# Tuning an antibody Fv against a bacterial PIN domain

This site on a bacterial PIN domain-containing protein mixes acidic, basic and hydrophobic side chains across helices and loops. A binder has to cover the greasy parts without stranding the charges beside them, which are costly to pull out of water.

Target: MSKFVVDASAFLAYLRDEQGADIVENALINGCYISIINWVEVLSKIVDLGENPEEIIQKLKNEGILGNILIIIDCNEEDAITIALLRALTKSVGLSLGDRACLALGKRLNIPVLTADKIWSSLSVGVAITVIR

Starting Fv: VH: EVQLVQSGAEVKKPGSSVKVSCKASGGKFSNYRISWVRQAPGQGLEWMGAIDTSSKTANYAQKFQGRVTITADESTSTAYMELSSLRSEDTAVYYCARSGILLGSLSYWGQGTLVTVSS VL: NFMLTQPHSVSESPGKTVTISCTRSSGDIGGSSVQWYQQRPGSAPTTVIYENNKRPSGVPDRFSGSIDSSSNSASLTISGLKTEDEADYYCQSLTSSDKYLIFGGGTKLTVL

Backbone model:
Amino acid sequence: MSKFVVDASAFLAYLRDEQGADIVENALINGCYISIINWVEVLSKIVDLGENPEEIIQKLKNEGILGNILIIIDCNEEDAITIALLRALTKSVGLSLGDRACLALGKRLNIPVLTADKIWSSLSVGVAITVIR
Amino acid sequence: EVQLVQSGAEVKKPGSSVKVSCKASGGKFSNYRISWVRQAPGQGLEWMGAIDTSSKTANYAQKFQGRVTITADESTSTAYMELSSLRSEDTAVYYCARSGILLGSLSYWGQGTLVTVSS
Amino acid sequence: NFMLTQPHSVSESPGKTVTISCTRSSGDIGGSSVQWYQQRPGSAPTTVIYENNKRPSGVPDRFSGSIDSSSNSASLTISGLKTEDEADYYCQSLTSSDKYLIFGGGTKLTVL
């Protein structure tokens, strides 16, 4: 089974039924990880859309998504080092802290990353990147 | 590619019921919401209600509460809308439309089903 | 719940720019996302803007959306008007508590 680390953009595309949502859904069926940092971004967007994040969390748990086929992974001190080092490699495209946290998790787990952001396709950062659209 | 295909046009008498189907193809049916939206001749779009296809939980616009029942059958990838106690003002095109787990945007629409209520 | 009010009709010449307004009656327009749908005669609606200002794949970049807190409204702007843009346009938002979708009354765009 092929696994992915998803960033906030990819998982939000699934939640919002955007173009590429089917690709994310297929990845979820095989199992996905998300950094806690990117999870904060997902929850923040849910709040921005006027939805209740606790209700969405409970729904995702009840449907066997959160805690089953999507596992939240804590960011640790070794990730902090990787995130800092990735700043030099990604400064030309201006990746955020959250973007680098996603890449760092992919590197730590040796698992490709799934994103909706086309700019990531130009990166050479020691982890495979797939763009959903 | 996701497609929503609805049942054919119906002519009904006042006081009867109609049940319109909406079959999803080209994608998965579960973990989405199916909304029903109607449009009377020359009028705007009016949301009637929606169903979560995984939990089978439906919610309804207040105007239709008590007259509309929305259901889903995951095994056939089909949602249904039943409207009872039909009146002439229920003559409309009825659309089904899909959104994700987060509400808001209706990403895919069925072709519409004309329901005519006349004596 | 709230209402979304749109002008009944707007018209403009090909190549020009038109803006269609969508005014929210109570609560802040920015409290929920705003979608815009295009409906041509005899057809189902299709999304042209979601989440205030995002375009689905395949929608031309001459379609844009915006929010104005001061007037408590959203706007759909279509630049470089083409005759194929002639359609009805609906805004839509969401109530937070009951998760109801609310549609605007619709605007008929005529391209003269």
């Amino acid at each position: 089974m092929s696994k992915f680390v998803v960033d906030a953009s990819a998982f939000l595309a699934y939640l919002r039924d955007e173009q590429g949502a089917d690709i994310v859904e297929n990845a979820l069926i095989n199992g996905c990880y998300i950094s806690i940092i990117n999870w904060v971004e997902v929850l923040s967007k849910i709040v921005d859309l006027g939805e209740n994040p606790e209700e969405i969390i409970q729904k995702l748990k009840n449907e066997g998504i959160l805690g089953n086929i999507l596992i939240i992974i804590d960011c640790n001190e070794e990730d902090a080092i990787t995130i800092a080092l990735l700043r030099a490699l990604t400064k030309s495209v201006g990746l955020s802290l959250g973007d680098r946290a996603c890449l760092a998790l992919g590197k730590r787990l040796n698992i490709p990353v799934l994103t909706a952001d086309k700019i990531w396709s130009s990166l050479s950062v020691g982890v495979a990147i797939t763009v959903i659209r | 590619e996701v497609q929503l295909v609805q049942s054919g046009a119906e002519v009904k008498k006042p006081g009867s019921s109609v049940k319109v189907s909406c079959k999803a193809s080209g994608g998965k049916f579960s973990n989405y919401r199916i909304s029903w939206v109607r449009q009377a001749p020359g009028q705007g779009l009016e949301w009637m209600g929606a169903i979560d296809t995984s939990s089978k939980t439906a919610n309804y616009a207040q105007k239709f509460q008590g007259r509309v029942t929305i259901t889903a059958d995951e095994s056939t990838s089909t949602a249904y809308m039943e409207l009872s106690s039909l009146r002439s003002e229920d003559t409309a095109v009825y659309y089904c439309a899909r959104s994700g787990i987060l509400l808001g945007s209706l990403s895919y629409w069925g072709q519409g089903t004309l329901v005519t209520v006349s004596s | 719940n709230f209402m979304l009010t749109q002008p009944h009709s707007v018209s403009e010449s090909p190549g020009k720019t038109v803006t269609i307004s969508c005014t929210r009656s109570s609560g802040d327009i920015g409290g929920s996302s705003v979608q815009w749908y295009q409906q041509r005669p005899g057809s189902a609606p299709t999304t042209v803007i979601y989440e205030n200002n995002k375009r689905p794949s395949g929608v031309p970049d001459r379609f844009s959306g915006s929010i104005d807190s001061s007037s408590n409204s959203a706007s759909l702007t279509i630049s470089g008007l083409k005759t194929e843009d002639e359609a009805d346009y609906y805004c839509q938002s969401l109530t937070s508590s009951d998760k109801y979708l609310i549609f605007g009354g619709g605007t008929k765009l005529t391209v003269l």

H: and L: mark the binder's heavy and light chains, and unprefixed residues belong to the target. Numbering is sequential along each chain. All structures and binding effects here are computational predictions, not measurements. Each round edits the parent, the best design so far.

## The heavy-chain loops around D17

Round 1, H:R98N, is predicted to diminish binding sharply. The parent's CDR-H3 arginine forms a salt bridge with D17, which a short, neutral asparagine cannot reproduce. That loss is the likely cause, though the variant cannot be placed reliably on the target.

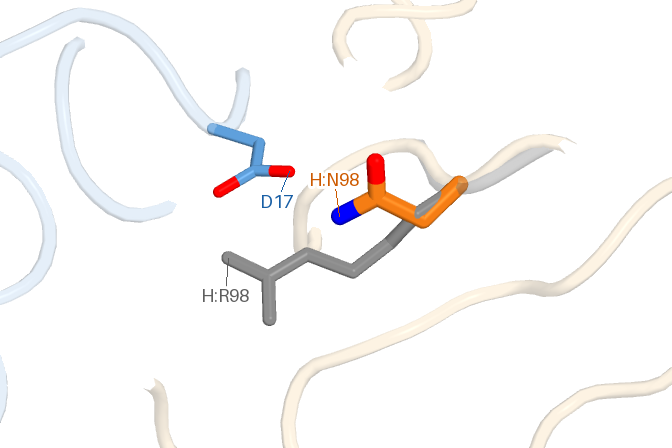
H:R98N overlaid on the parent's pose near D17, with the old side chain gray, the new one orange and target residues blue. Each close-up shows one of several predicted models, with close polar atoms joined by dashes; the text follows the consensus of the predictions, so the two can differ.

Round 2, H:F29Y, is predicted to boost binding. The CDR-H1 phenylalanine has no lasting contact, whereas tyrosine lies against Y14, D17, A21, D22 and E25. It hydrogen-bonds to the Y14 backbone, and both its own backbone and H:S30 bond to E25. The hydroxyl probably helps the ring suit these polar surroundings. This variant becomes the parent.

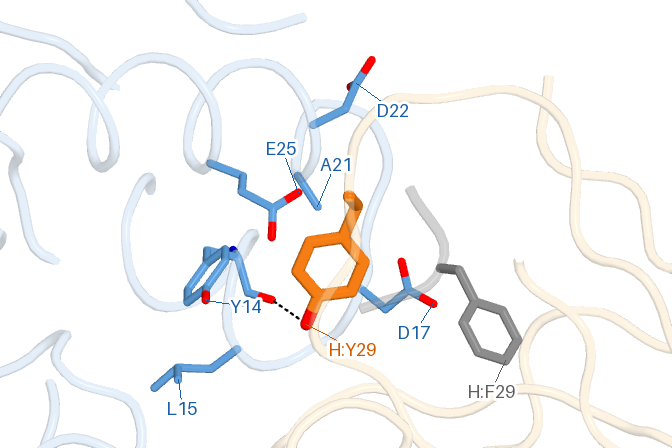
H:F29Y with Y14, L15, D17, A21, D22 and E25, the old binder overlaid on the new pose.

## The light chain facing R16

In round 3, L:S32K/L:E51R/L:S96V, predicted binding is much weaker, with no dependable pose. L:E51 pairs with R16 and rests against L49, while the serines only graze L49 and G50. Arginine facing R16 plausibly brings repulsion, but the edits are not tested separately.

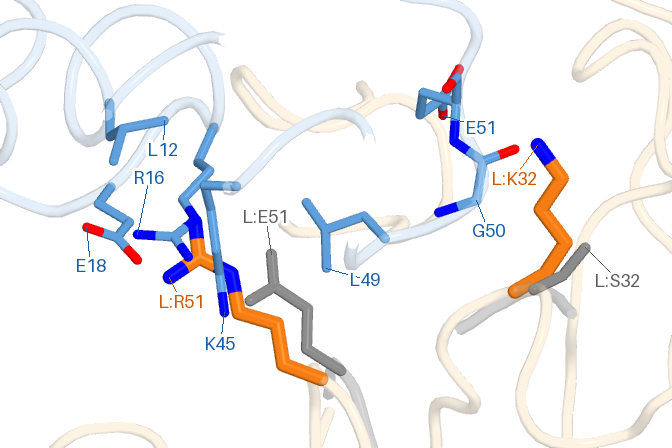
L:E51R and L:S32K overlaid on the parent's pose near R16, K45, L49 and G50.

## CDR-H1 and CDR-H2 along the helices

Round 4, H:G27Y/H:Y29N/H:N31Y, is predicted to be deleterious. H:Y27 reaches A21, D22 and E25, and H:Y31 meets E63 and I65, but H:N29 merely brushes E25. The new rings apparently fail to make up for the one removed, although any of the edits could contribute.

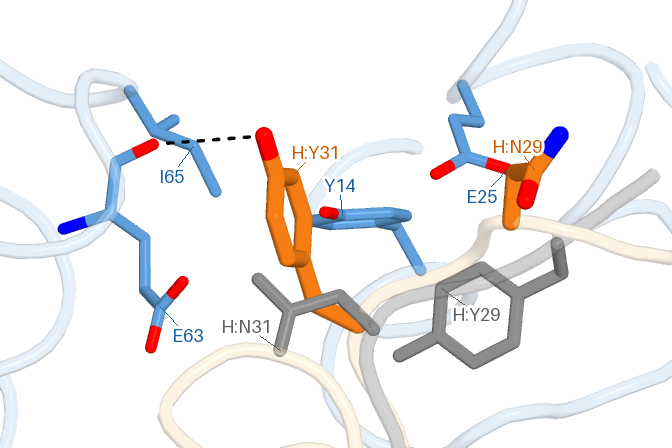
H:Y29N and H:N31Y with Y14, E25, E63 and I65, the old binder overlaid on the new pose.

Round 5, H:D52P, greatly reduces predicted binding and leaves the pose uncertain. Despite sitting near the like-charged E63, the aspartate forms a salt bridge with K59. Proline removes that pairing and may also distort CDR-H2.

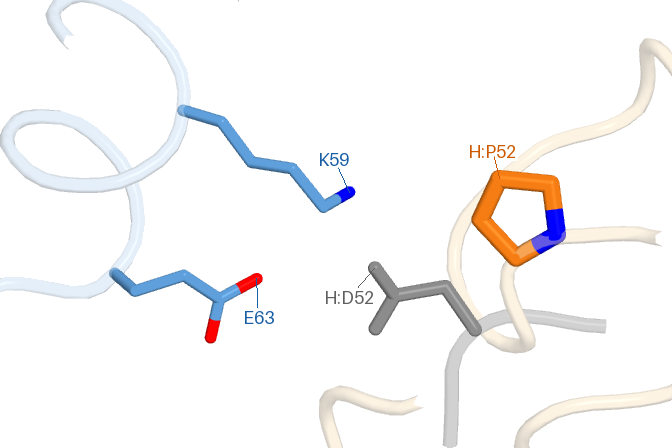
H:D52P beside K59 and E63.

## CDR-H3 and CDR-H1 around Y14 to D17

Round 6, H:R98H, is predicted to be strongly deleterious. Histidine still touches D17 and hydrogen-bonds to it, but the salt bridge disappears, and H:K28 replaces H:Y29 against Y14 and D17. Since histidine is mostly neutral, this and round 1 suggest that D17 needs arginine's charge and reach.

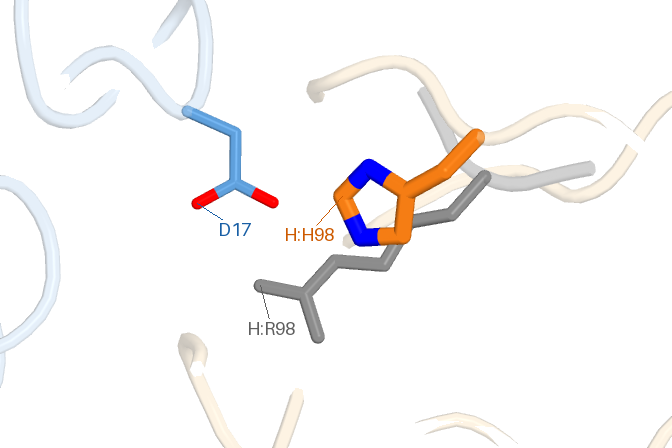
H:R98H beside D17.

With H:Y29I in round 7, predicted binding is weaker. Isoleucine keeps contact with Y14, A21 and E25, but loses D17, D22 and the bond to the Y14 backbone. Hydrophobic bulk seems to replace only part of what tyrosine offers.

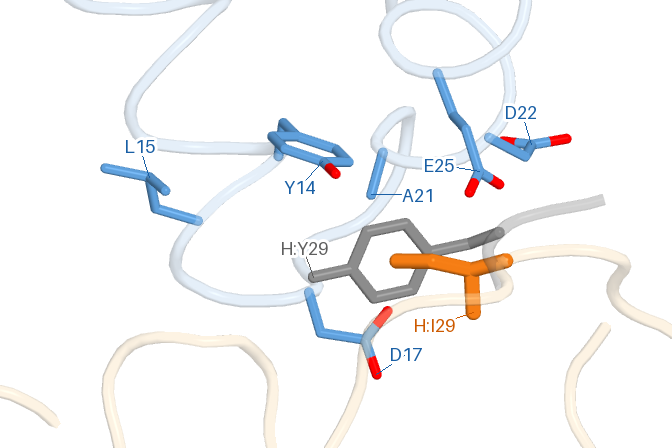
H:Y29I among Y14, L15, D17, A21, D22 and E25.

Round 8, H:G100N, is predicted to diminish binding severely. Glycine skims L15, R16 and D17, and asparagine adds no firm contact there. Meanwhile, H:Y29 loses its bond to Y14 and H:S30 its backbone bond to E25. A side chain here may alter how CDR-H3 sits and disturb its neighbor.

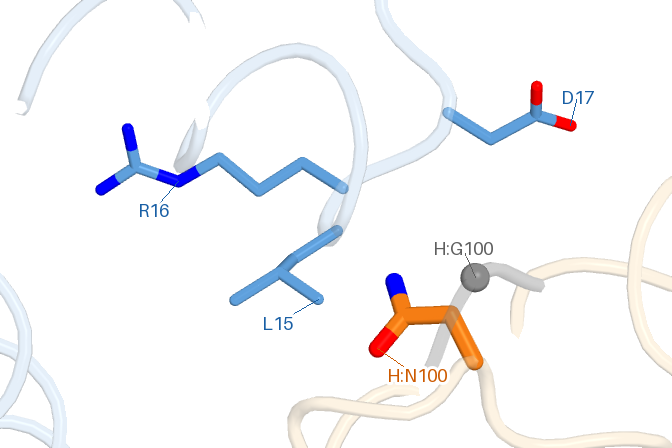
H:G100N beside L15, R16 and D17.

## Across the site, from E25 to E51

Round 9, H:L103N, is predicted to be strongly beneficial. The local contacts do not explain why: leucine's backbone bond to E51 goes, and asparagine only grazes R16. Over in CDR-H1, H:K28 takes over Y14 and D17 from H:Y29 and forms a salt bridge with D17, which may contribute. This variant becomes the parent.

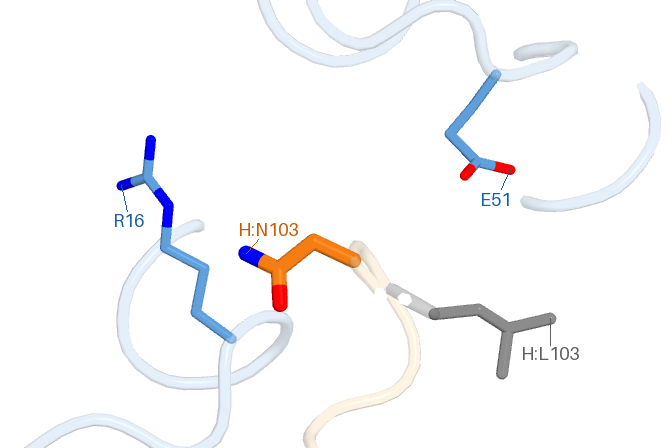
H:L103N with R16 and E51.

In round 10, H:K28I/H:Y29F/H:R33Y, predicted binding is much reduced. Isoleucine lies against E25 and I29 and cannot keep lysine's salt bridge to D17. H:F29 disengages, and H:S30 loses its bonds to E25. H:Y33 gains a hydrogen bond to K59, but the combined losses appear to outweigh it.

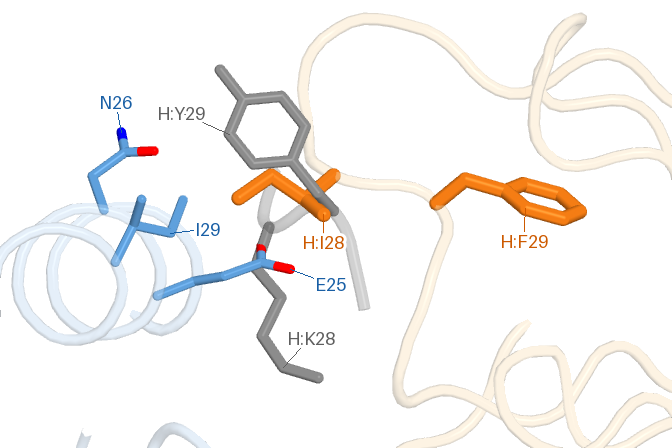
H:K28I and H:Y29F with E25, N26 and I29, the old binder overlaid on the new pose.

Round 11, H:S55T/H:N103L/L:L94Y, improves predicted binding. The restored H:L103 rests against E51 and regains its backbone bond there. In CDR-L3, where leucine only brushed E51, L:Y94 hydrogen-bonds to the L49 backbone, and nearby L:S96 bonds to the G50 backbone. H:T55 stays peripheral, and L:Y50 loses its bond to E18. No edit can be credited alone, and all three pass into the new parent.

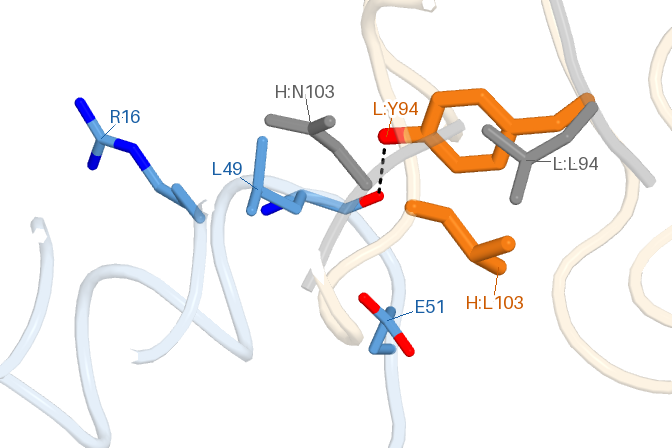
H:N103L and L:L94Y with R16, L49 and E51.

## The hydrophobic patch under CDR-H3

Round 12, H:G100H/H:L102D/L:E51Q, is predicted to be highly deleterious, and no reliable complex emerges. The parent's H:L102 nestles among L15, R16, I46, L49 and I56, where aspartate would bury a charge in mostly nonpolar surroundings. Histidine may also crowd the glycine's position, and glutamine forfeits the salt bridges from L:E51 to R16 and K45.

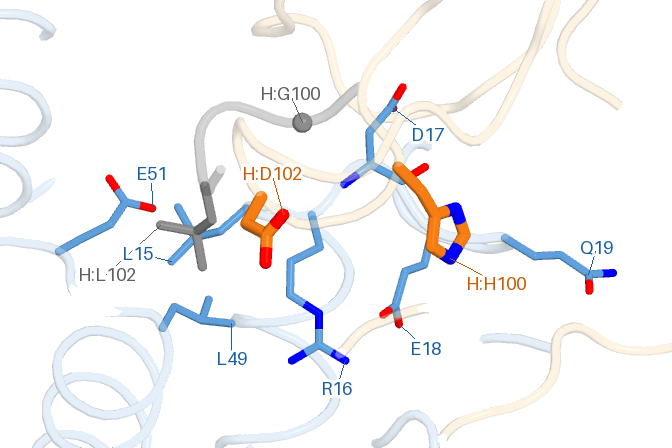
H:L102D and H:G100H overlaid on the parent's pose near L15, R16, D17 and L49.

Round 13, H:Y29N/H:R98N/H:L102D, makes predicted binding far weaker, again without a trustworthy pose. It replaces the ring against E25, the arginine paired with D17 and the leucine in the patch. H:R98N was damaging alone in round 1, so the cost of H:L102D itself remains unknown.

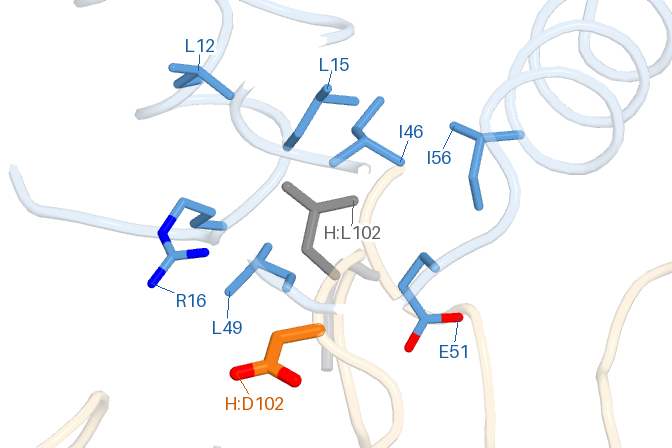
H:L102D among L12, L15, R16, I46, L49, E51 and I56.

## The polar flanks of the heavy chain

Round 14, H:Y29F, is predicted to diminish binding. In this parent, tyrosine leans on E25 and bonds to it through the backbone. Phenylalanine makes no stable contact, and H:K28 loses its packing against Y14, D17 and A21. Even without the Y14 bond of round 2, tyrosine seems to help seat the loop.

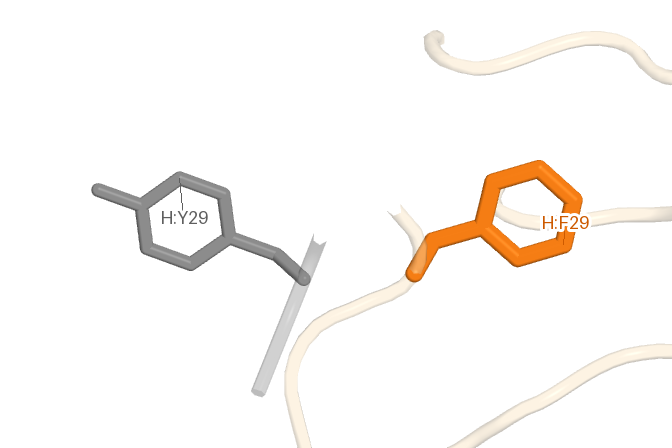
H:Y29F, the old binder overlaid on the new pose, with no target residue close enough to draw.

After H:Y108T in round 15, predicted binding is reduced. Tyrosine only skirts D17, E18 and Q19, while threonine loses even that, and H:L102 slips off R16. The ring may support the shape of CDR-H3, since its direct contacts explain little.

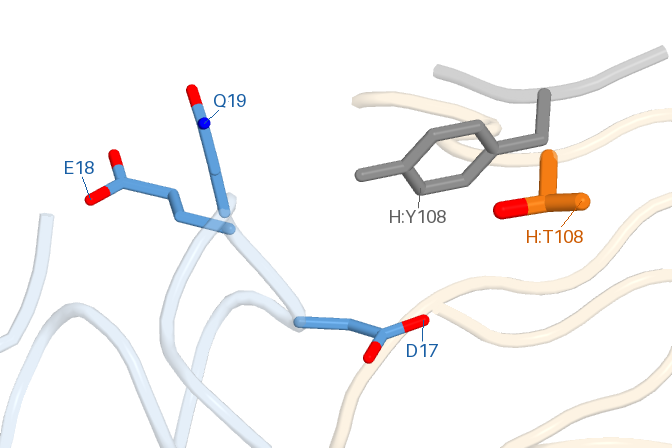
H:Y108T near D17, E18 and Q19.

Round 16, H:N31W, is predicted to be deleterious. Asparagine hydrogen-bonds to Y14, K59 and E63. Tryptophan covers those residues plus L60 and I65 but makes none of the bonds, suggesting that polar pairing matters more here than added surface.

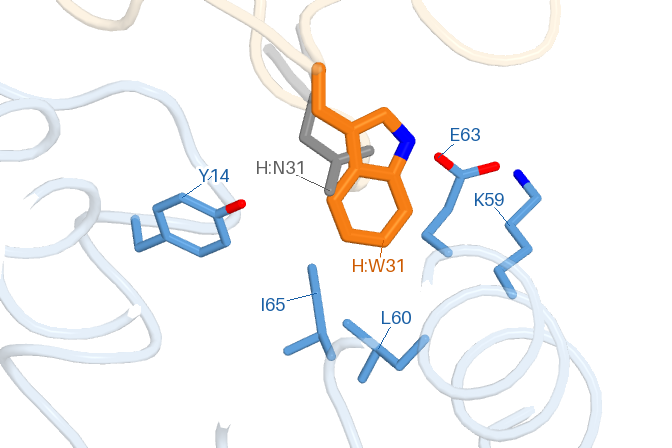
H:N31W with Y14, K59, L60, E63 and I65.

## What this target wants

The best design comes from round 11. It differs from the start by H:F29Y/H:S55T/L:L94Y, and it has much stronger predicted binding and a confidently modelled interface.

Its sequence: VH: EVQLVQSGAEVKKPGSSVKVSCKASGGKYSNYRISWVRQAPGQGLEWMGAIDTSTKTANYAQKFQGRVTITADESTSTAYMELSSLRSEDTAVYYCARSGILLGSLSYWGQGTLVTVSS VL: NFMLTQPHSVSESPGKTVTISCTRSSGDIGGSSVQWYQQRPGSAPTTVIYENNKRPSGVPDRFSGSIDSSSNSASLTISGLKTEDEADYYCQSYTSSDKYLIFGGGTKLTVL

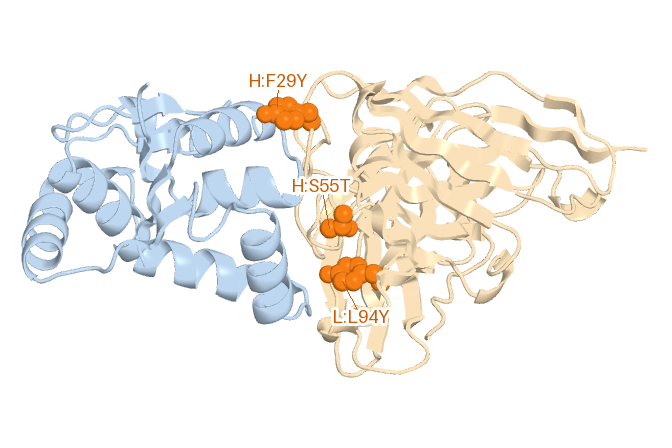
The whole final complex, target pale blue and binder pale orange, with side chains that differ from the start as orange spheres.

The predictions favor a hydrophobic CDR-H3 tip, with H:I101 and H:L102 lying against L15 and bonding to its backbone, next to a glycine at H:G100. Around it they favor matched charges: H:R98 and H:K28 for D17, H:D52 for K59, and L:E51 for R16 and K45. Of these charges, only H:R98 and H:D52 are tested by single edits.

On the flanks, they favor tyrosine at H:Y29 and H:Y108, and small hydrogen-bonding side chains at H:S30 and H:N31. L:Y94 is supported only as part of a combination, and both leucine and asparagine appear in improved designs at heavy-chain position 103.

The predictions argue against neutralizing or reversing paired charges, crowding the glycine, and trading hydrogen bonds for bulk. Less directly, they also argue against putting an acid into the hydrophobic patch.